# An antibody interface with a Bacteroidales disulfide protein

The target was putative redox-active disulfide protein 2 from Bacteroidales.

Target sequence: MNIMVIGAGCSACSLLYNNTVMAAQELGIDTEIVFEHDISKGLAYEVLQLPALIINDKVAAYGKDLSVDKVKKILEEYV

Starting antibody Fv, with heavy (HC) and light (LC) chains each numbered sequentially: VH: QVQLVESGGGLVQPGGSLRLSCAASGFTFSSSHMSWVRQAPGKGLEWVSAIDKIKGRTYYADSVKGRFTISRDNSKNTLYLQMNSLRAEDTAVYYCARLATLDYNSIELDVWGQGTLVTVSS VL: QSALTQPASVSGSPGQSITISCTGTSSDVGDYTGVSWYQQHPGKAPKLMIYGDSNRPSGVSNRFSGSKSGNTASLTISGLQAGDEADYYCSSFAFGEARMVFGTGTKVEIK

All structures and outcomes described here were predicted by computer, and none was measured in an experiment.

## The loops around target Leu43, Glu46 and Gln49

Were the starting design to take on HC Y104T + HC N105Y + LC G34P, the predicted result would be weaker binding. HC Tyr104, in CDR-H3, had rested against the target's helical Leu43 and Ala44. HC Asn105 had only grazed target Leu43, and LC Gly34 had made no lasting contact. The variant could not be placed reliably on the target, leaving the responsible mutation unknown, and the starting design remained the current lead.

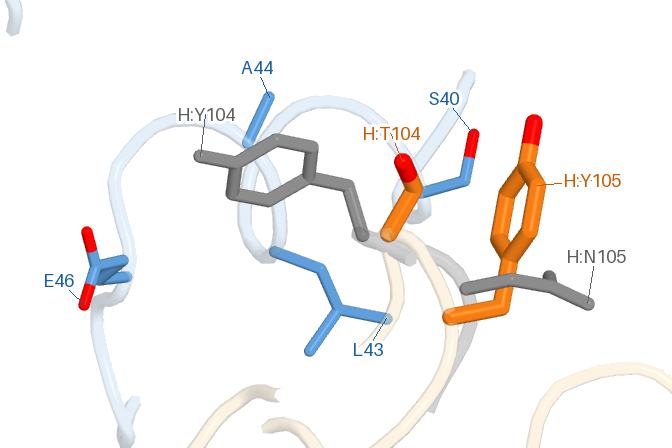
HC Y104T + HC N105Y beside target Ser40, Leu43, Ala44 and Glu46, with old side chains gray, new ones orange and target residues blue. Each close-up shows one of several predicted models, with close polar atoms joined by dashes; the text follows the consensus of the predictions, so the two can differ.

Following HC K53E + HC N105R + LC G96D, predicted binding was greatly reduced, and the binder's position became uncertain. HC Lys53, in CDR-H2, had formed a salt bridge with target Glu46, whereas the other two residues had merely brushed the target. Setting one carboxylate against another was a plausible cause, though it was not tested alone.

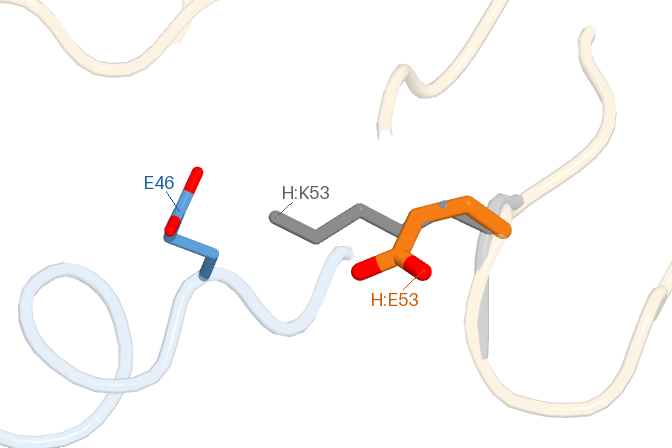
HC K53E near target Glu46, with the variant laid onto the earlier design's pose.

With HC R57K included, the binder was expected to outbind the current lead. In CDR-H2, HC Arg57 had hydrogen-bonded to the backbone of target Tyr62. The lysine still lay against that tyrosine but bonded to target Gln49 instead, suggesting that its compact amino group suited the glutamine better than a broad guanidinium did. The mutation was carried forward.

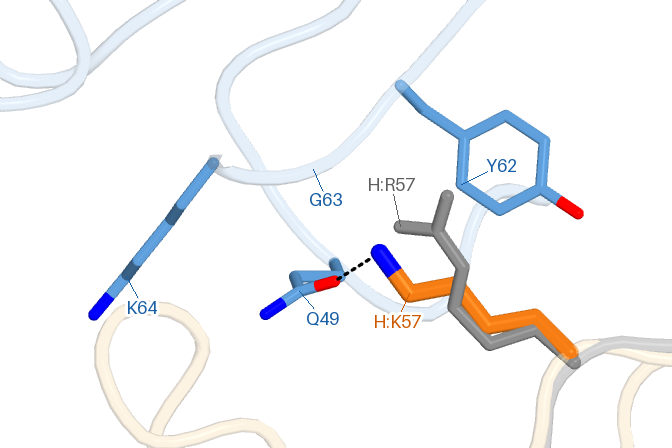
HC R57K among target Gln49, Tyr62, Gly63 and Lys64.

HC L99I + LC T33S + LC A98E appeared highly detrimental to predicted binding. HC Leu99 and LC Thr33 had made only glancing contact with target Leu48 and Leu43, respectively, while LC Ala98, in CDR-L3, had sat against target Gln49. A longer, charged side chain may have fitted poorly there, but no dependable complex emerged to show it.

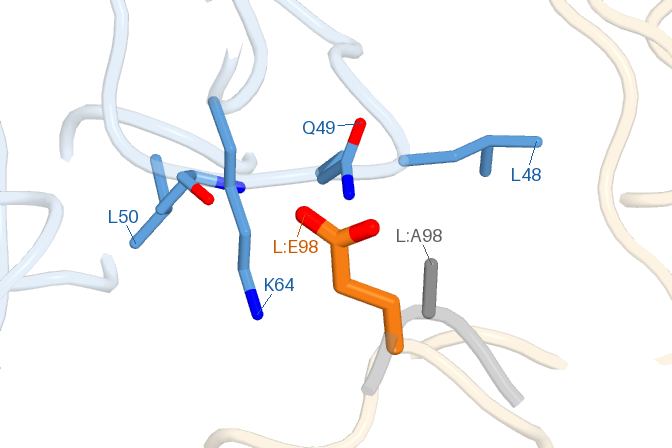
LC A98E near target Leu48, Gln49, Leu50 and Lys64, with the variant laid onto the earlier design's pose.

When the binder took on HC T101I + HC Y104K + LC Y32F, the result was an improvement in predicted binding. HC Ile101 settled against target Leu43 and Glu46, which the threonine had scarcely reached. LC Phe32, in CDR-L1, kept the tyrosine's contact with target Ile39 and added target Ser40 and Leu43. HC Lys104, however, largely gave up its predecessor's hold on target Leu43, Ala44 and Glu46.

Nearby, HC Leu99 replaced HC Ile107 against target Leu48, and LC Phe95 reached target Gly42. Better nonpolar coverage of the helix may have outweighed the losses, although no single mutation could be credited. All three entered the current lead.

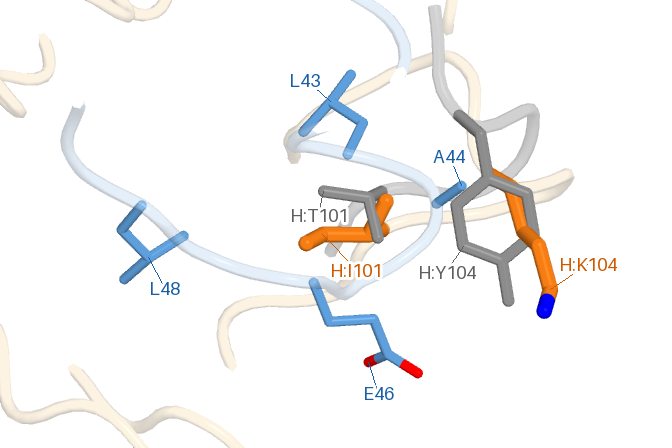
HC T101I + HC Y104K beside target Leu43, Ala44, Glu46 and Leu48.

## CDR-H2 and the strand bearing target Tyr62

Following HC I54R + HC I107Y, computed binding fell sharply. HC Ile54 had nestled against target Val47, Val59 and Tyr62, and HC Ile107 against target Leu43. These largely nonpolar surfaces probably suited isoleucine better than a charge or a bulky ring, but the variant gave no trustworthy structure.

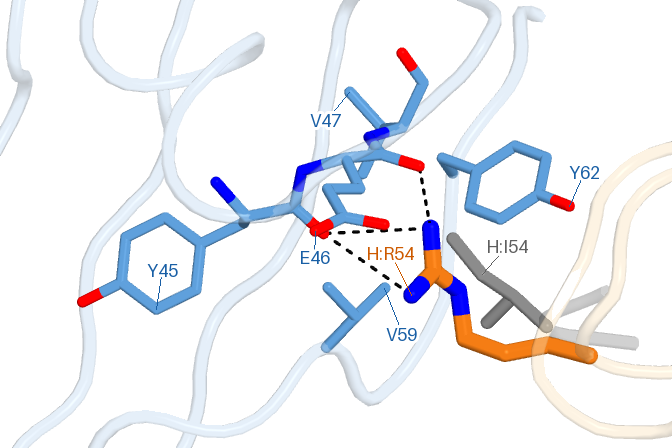
HC I54R among target Tyr45, Glu46, Val47, Val59 and Tyr62.

As long as HC K57L was included, the binder was predicted to fall far short of the current lead. Leucine preserved the contact with target Tyr62 but could not hydrogen-bond to target Gln49. HC Lys55 also lost its packing and backbone hydrogen bond with target Tyr62, although HC Tyr59 gained a bond to that residue. Taken with the arginine result, this suggested that HC position 57 needed a suitably placed donor.

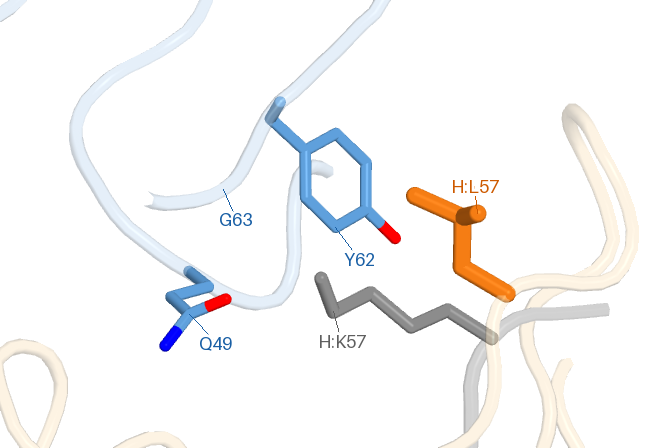
HC K57L beside target Gln49, Tyr62 and Gly63.

HC K53R + HC K55W + LC A98L appeared very damaging to modelled binding, and no reliable arrangement was found. The original residues had supplied the salt bridge to target Glu46, packing and a backbone hydrogen bond at target Tyr62, and contact with target Gln49, respectively. Arginine conserved the charge, but every replacement was larger, so crowding was one possible explanation.

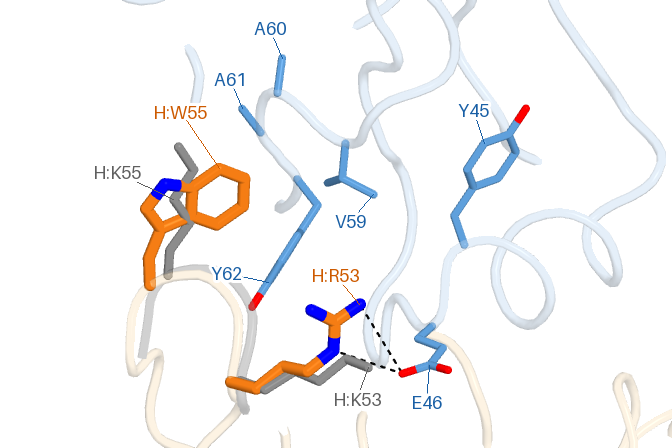
HC K53R + HC K55W near target Glu46, Val59, Ala60 and Tyr62.

Were the binder to adopt HC D52I, a large loss of binding would be expected. HC Asp52 had touched target Leu48 and Tyr62 and hydrogen-bonded to the latter. With isoleucine the binder sat differently, and the new side chain met target Glu46 and Leu48. The aspartate's hydrogen bond had probably helped to orient the loop.

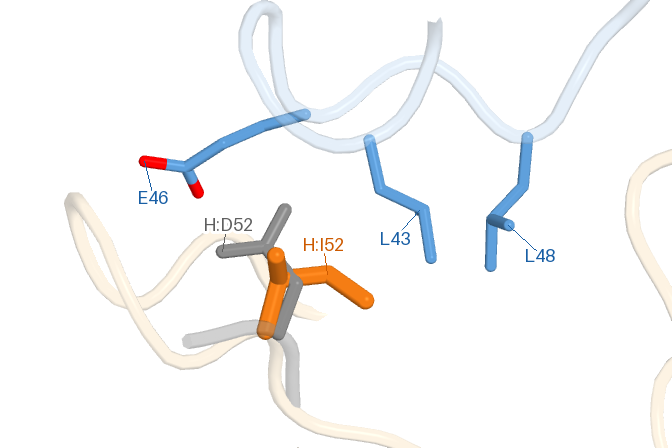
HC D52I near target Leu43, Glu46 and Leu48, with the old binder laid onto the new pose.

## CDR-L3 at target Leu50, and the surrounding loops

Following LC F95L + LC G96S, predicted binding was enhanced. LC Leu95 kept the phenylalanine's contacts with target Leu43, Leu48 and Leu50, traded target Gly42 and Val47 for Ile39, and formed a backbone-to-backbone hydrogen bond with target Leu50. LC Ser96 skimmed target Gln49, Leu50 and Lys64, where glycine had made no consistent contact. HC Lys104 gained contact with target Ala44, and HC Ile107 took back target Leu48 from HC Leu99. The smaller leucine may have let the two backbones approach, and both mutations were kept.

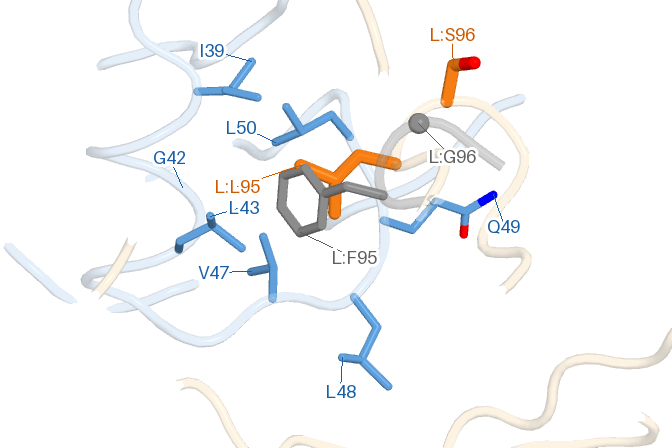
LC F95L + LC G96S among target Ile39, Leu43, Leu48, Gln49 and Leu50.

With HC D52W + LC G30Y included, the binder was expected to underperform the current lead by a wide margin. LC Gly30 had lain just within reach of target Ala8, whereas HC Asp52 had been hydrogen-bonded to target Tyr62. The complex could not be modelled with confidence, but the outcome echoed the earlier replacement of that small, polar residue.

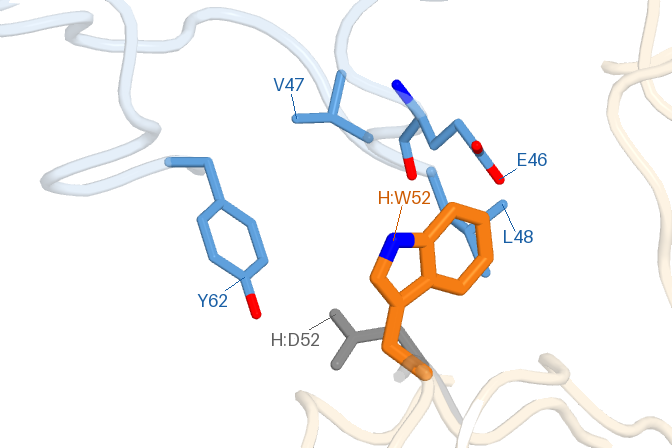
HC D52W near target Glu46, Val47, Leu48 and Tyr62, with the variant laid onto the earlier design's pose.

HC S31K + HC A100S appeared inconsequential for predicted binding. Neither position, in CDR-H1 and CDR-H3 respectively, engaged the target steadily before or after mutation, so the added charge and hydroxyl presumably found no partner there. The pair was not retained.

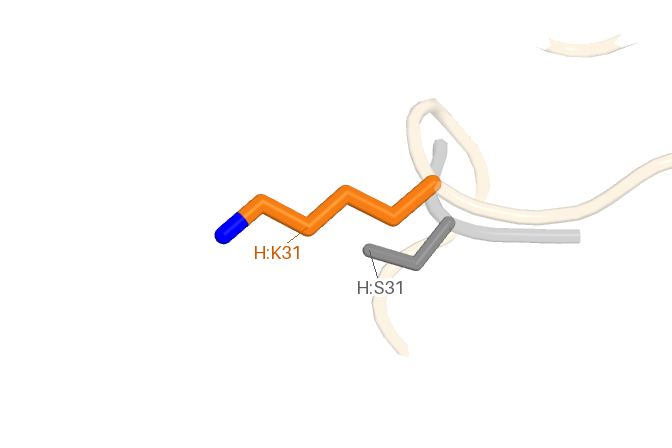
HC S31K, with no target residue close enough to be drawn.

When the binder took on the reversion LC L95F, the result was a decline in computed binding. Phenylalanine still met target Ile39, Leu43, Leu48 and Leu50 and added target Gln49, while HC Leu99 regained target Leu48. The backbone hydrogen bond to target Leu50, however, disappeared. Because LC Ser96 stayed in place, this variant isolated the value of leucine and suggested that the bond mattered more than extra packing.

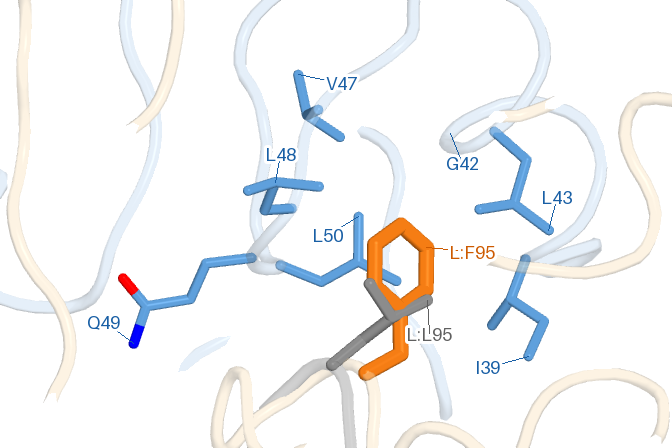
LC L95F among target Ile39, Leu43, Leu48, Gln49 and Leu50.

## Polar side chains of CDR-H2 and the light chain

Following HC Y59Q, modelled binding was reduced. The ring of HC Tyr59 had lain against target Leu48 and Gln49, whereas glutamine only brushed the latter. Target Tyr62 also lost its packing with HC Asp52 and its bond to the HC Lys55 backbone, although the LC Ser96 backbone gained a bond to target Lys64. The tyrosine thus seemed to support its neighbours in the loop.

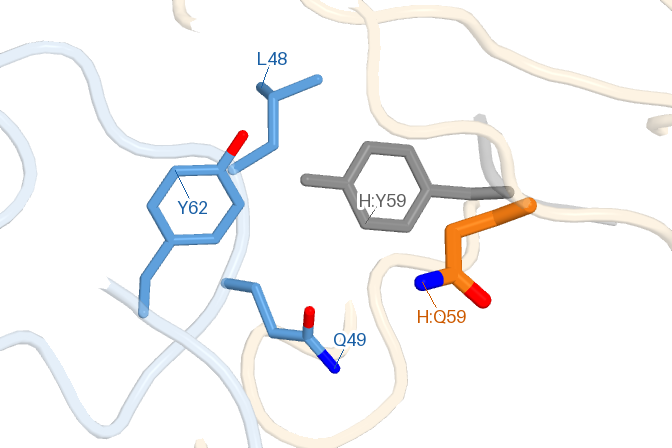
HC Y59Q beside target Leu48, Gln49 and Tyr62.

As long as it carried HC K55R + LC A98K, the binder was predicted to trail far behind the current lead. HC Arg55 kept the lysine's hydrogen bond to the backbone of target Ala60 but lost both packing and the backbone bond at target Tyr62. LC Lys98 touched target Gln49 as alanine had, yet that glutamine now bonded to HC Tyr59 instead of HC Lys57. Either mutation could have unsettled this polar network.

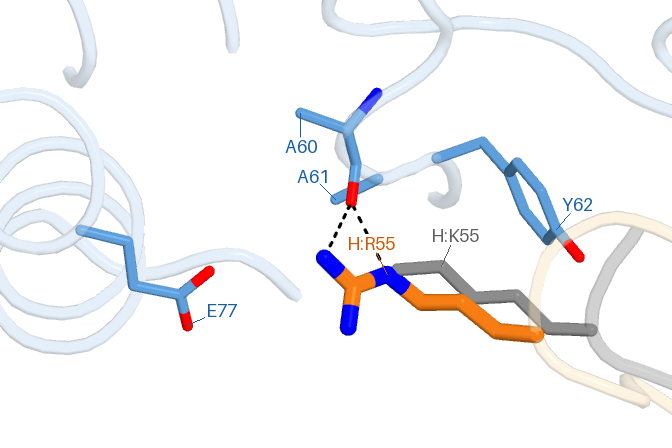
HC K55R near target Ala60, Ala61, Tyr62 and Glu77.

HC K53A appeared severely detrimental to predicted binding and left the binder without a well-defined position. Alanine removed both the long side chain that had lain along target Glu46 and the charge that had paired with it. As a lone mutation adding neither bulk nor repulsion, it gave the clearest sign that this interaction was an anchor.

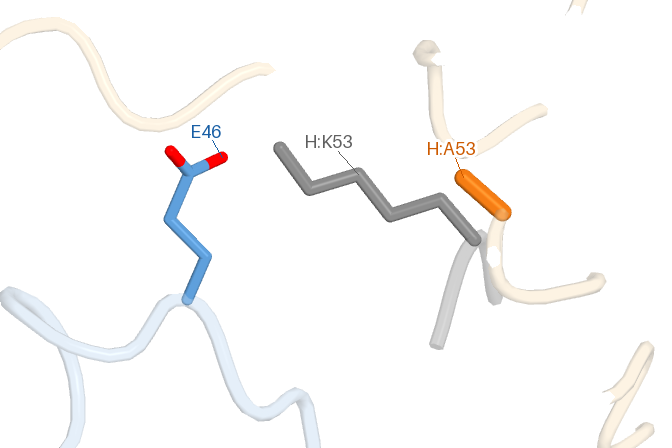
HC K53A near target Glu46, with the variant laid onto the earlier design's pose.

Were the binder to acquire HC Y59F + HC K104G, weaker binding would be expected. HC Phe59 stayed on target Leu48 but exchanged target Gln49 for Tyr62. HC Gly104 lost the lysine's contact with target Ala44 and only grazed target Ser40 and Leu43. HC Ile54 also left target Val47, and HC Lys55 released target Tyr62, although the LC Ser96 backbone gained a bond to target Lys64. The missing hydroxyl or a more flexible CDR-H3 may have been responsible.

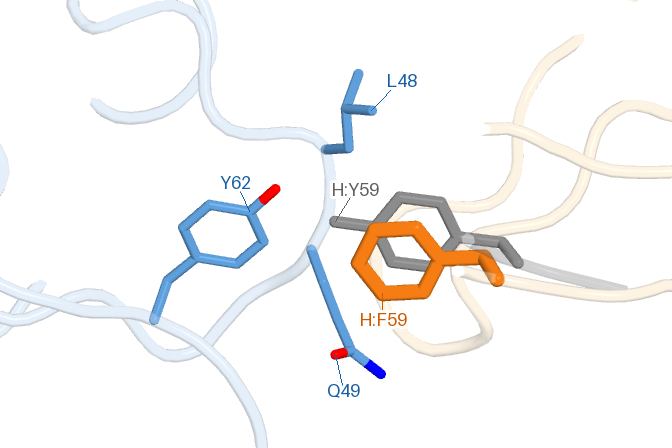
HC Y59F beside target Leu48, Gln49 and Tyr62.

Following LC T33V, predicted binding was essentially unaltered. Threonine and valine are similar in shape, and both rested against target Leu43, so the hydroxyl apparently contributed little. The current lead kept its threonine.

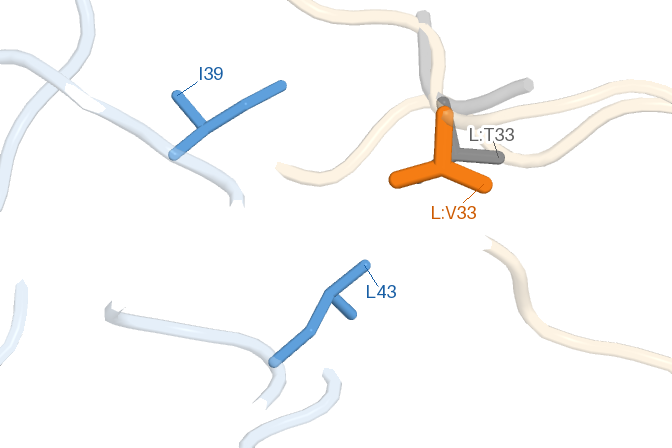
LC T33V beside target Ile39 and Leu43.

## The assembled interface

The best design combined HC R57K + HC T101I + HC Y104K with LC Y32F + LC F95L + LC G96S. It was predicted to bind far better than the starting design, and its interface was modelled with confidence.

Final sequence: VH: QVQLVESGGGLVQPGGSLRLSCAASGFTFSSSHMSWVRQAPGKGLEWVSAIDKIKGKTYYADSVKGRFTISRDNSKNTLYLQMNSLRAEDTAVYYCARLAILDKNSIELDVWGQGTLVTVSS VL: QSALTQPASVSGSPGQSITISCTGTSSDVGDFTGVSWYQQHPGKAPKLMIYGDSNRPSGVSNRFSGSKSGNTASLTISGLQAGDEADYYCSSFALSEARMVFGTGTKVEIK

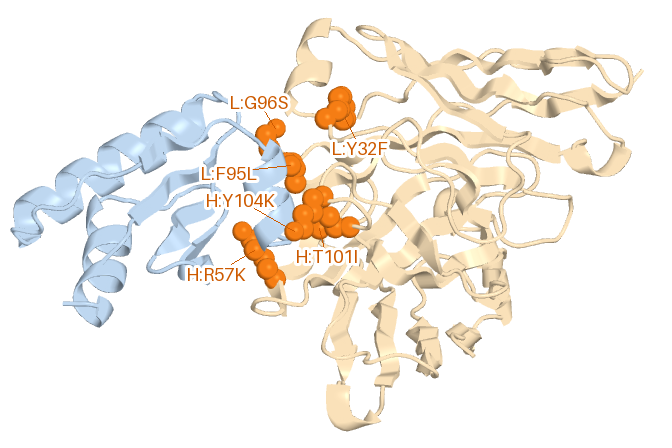
The whole final complex, with the target pale blue, the binder pale orange and side chains that differ from the start as orange spheres.

The predictions favored a binder that covered target Leu43 and Leu48 with nonpolar groups. HC Ile101 met the former, HC Tyr59 and LC Phe93 the latter, and HC Ile107 and LC Leu95 both. At LC position 95, leucine was preferred to phenylalanine, probably because it permitted the backbone bond to target Leu50.

Around this patch, they favored closely matched polar partners: lysine at HC 53 for target Glu46, aspartate at HC 52 for target Tyr62, and lysine at HC 57 for target Gln49. HC Lys55 bonded to the strand at target Ala60 and Tyr62, beside the nonpolar HC Ile54. HC His33 bonded to the backbone of target Glu46, and LC Glu97 formed a salt bridge with target Lys64, though neither binder position was varied.

The clearest changes to avoid were removing the charge at HC 53, putting hydrophobic residues at HC 52 or 57, and replacing HC Tyr59 with glutamine. Larger residues at HC 54, HC 55 and LC 98 were also suspect, but were seen only alongside other mutations. Overall, the predictions favored refining the nonpolar fit around the target helix while keeping the CDR-H2 loop bonded to target Glu46, Gln49 and Tyr62.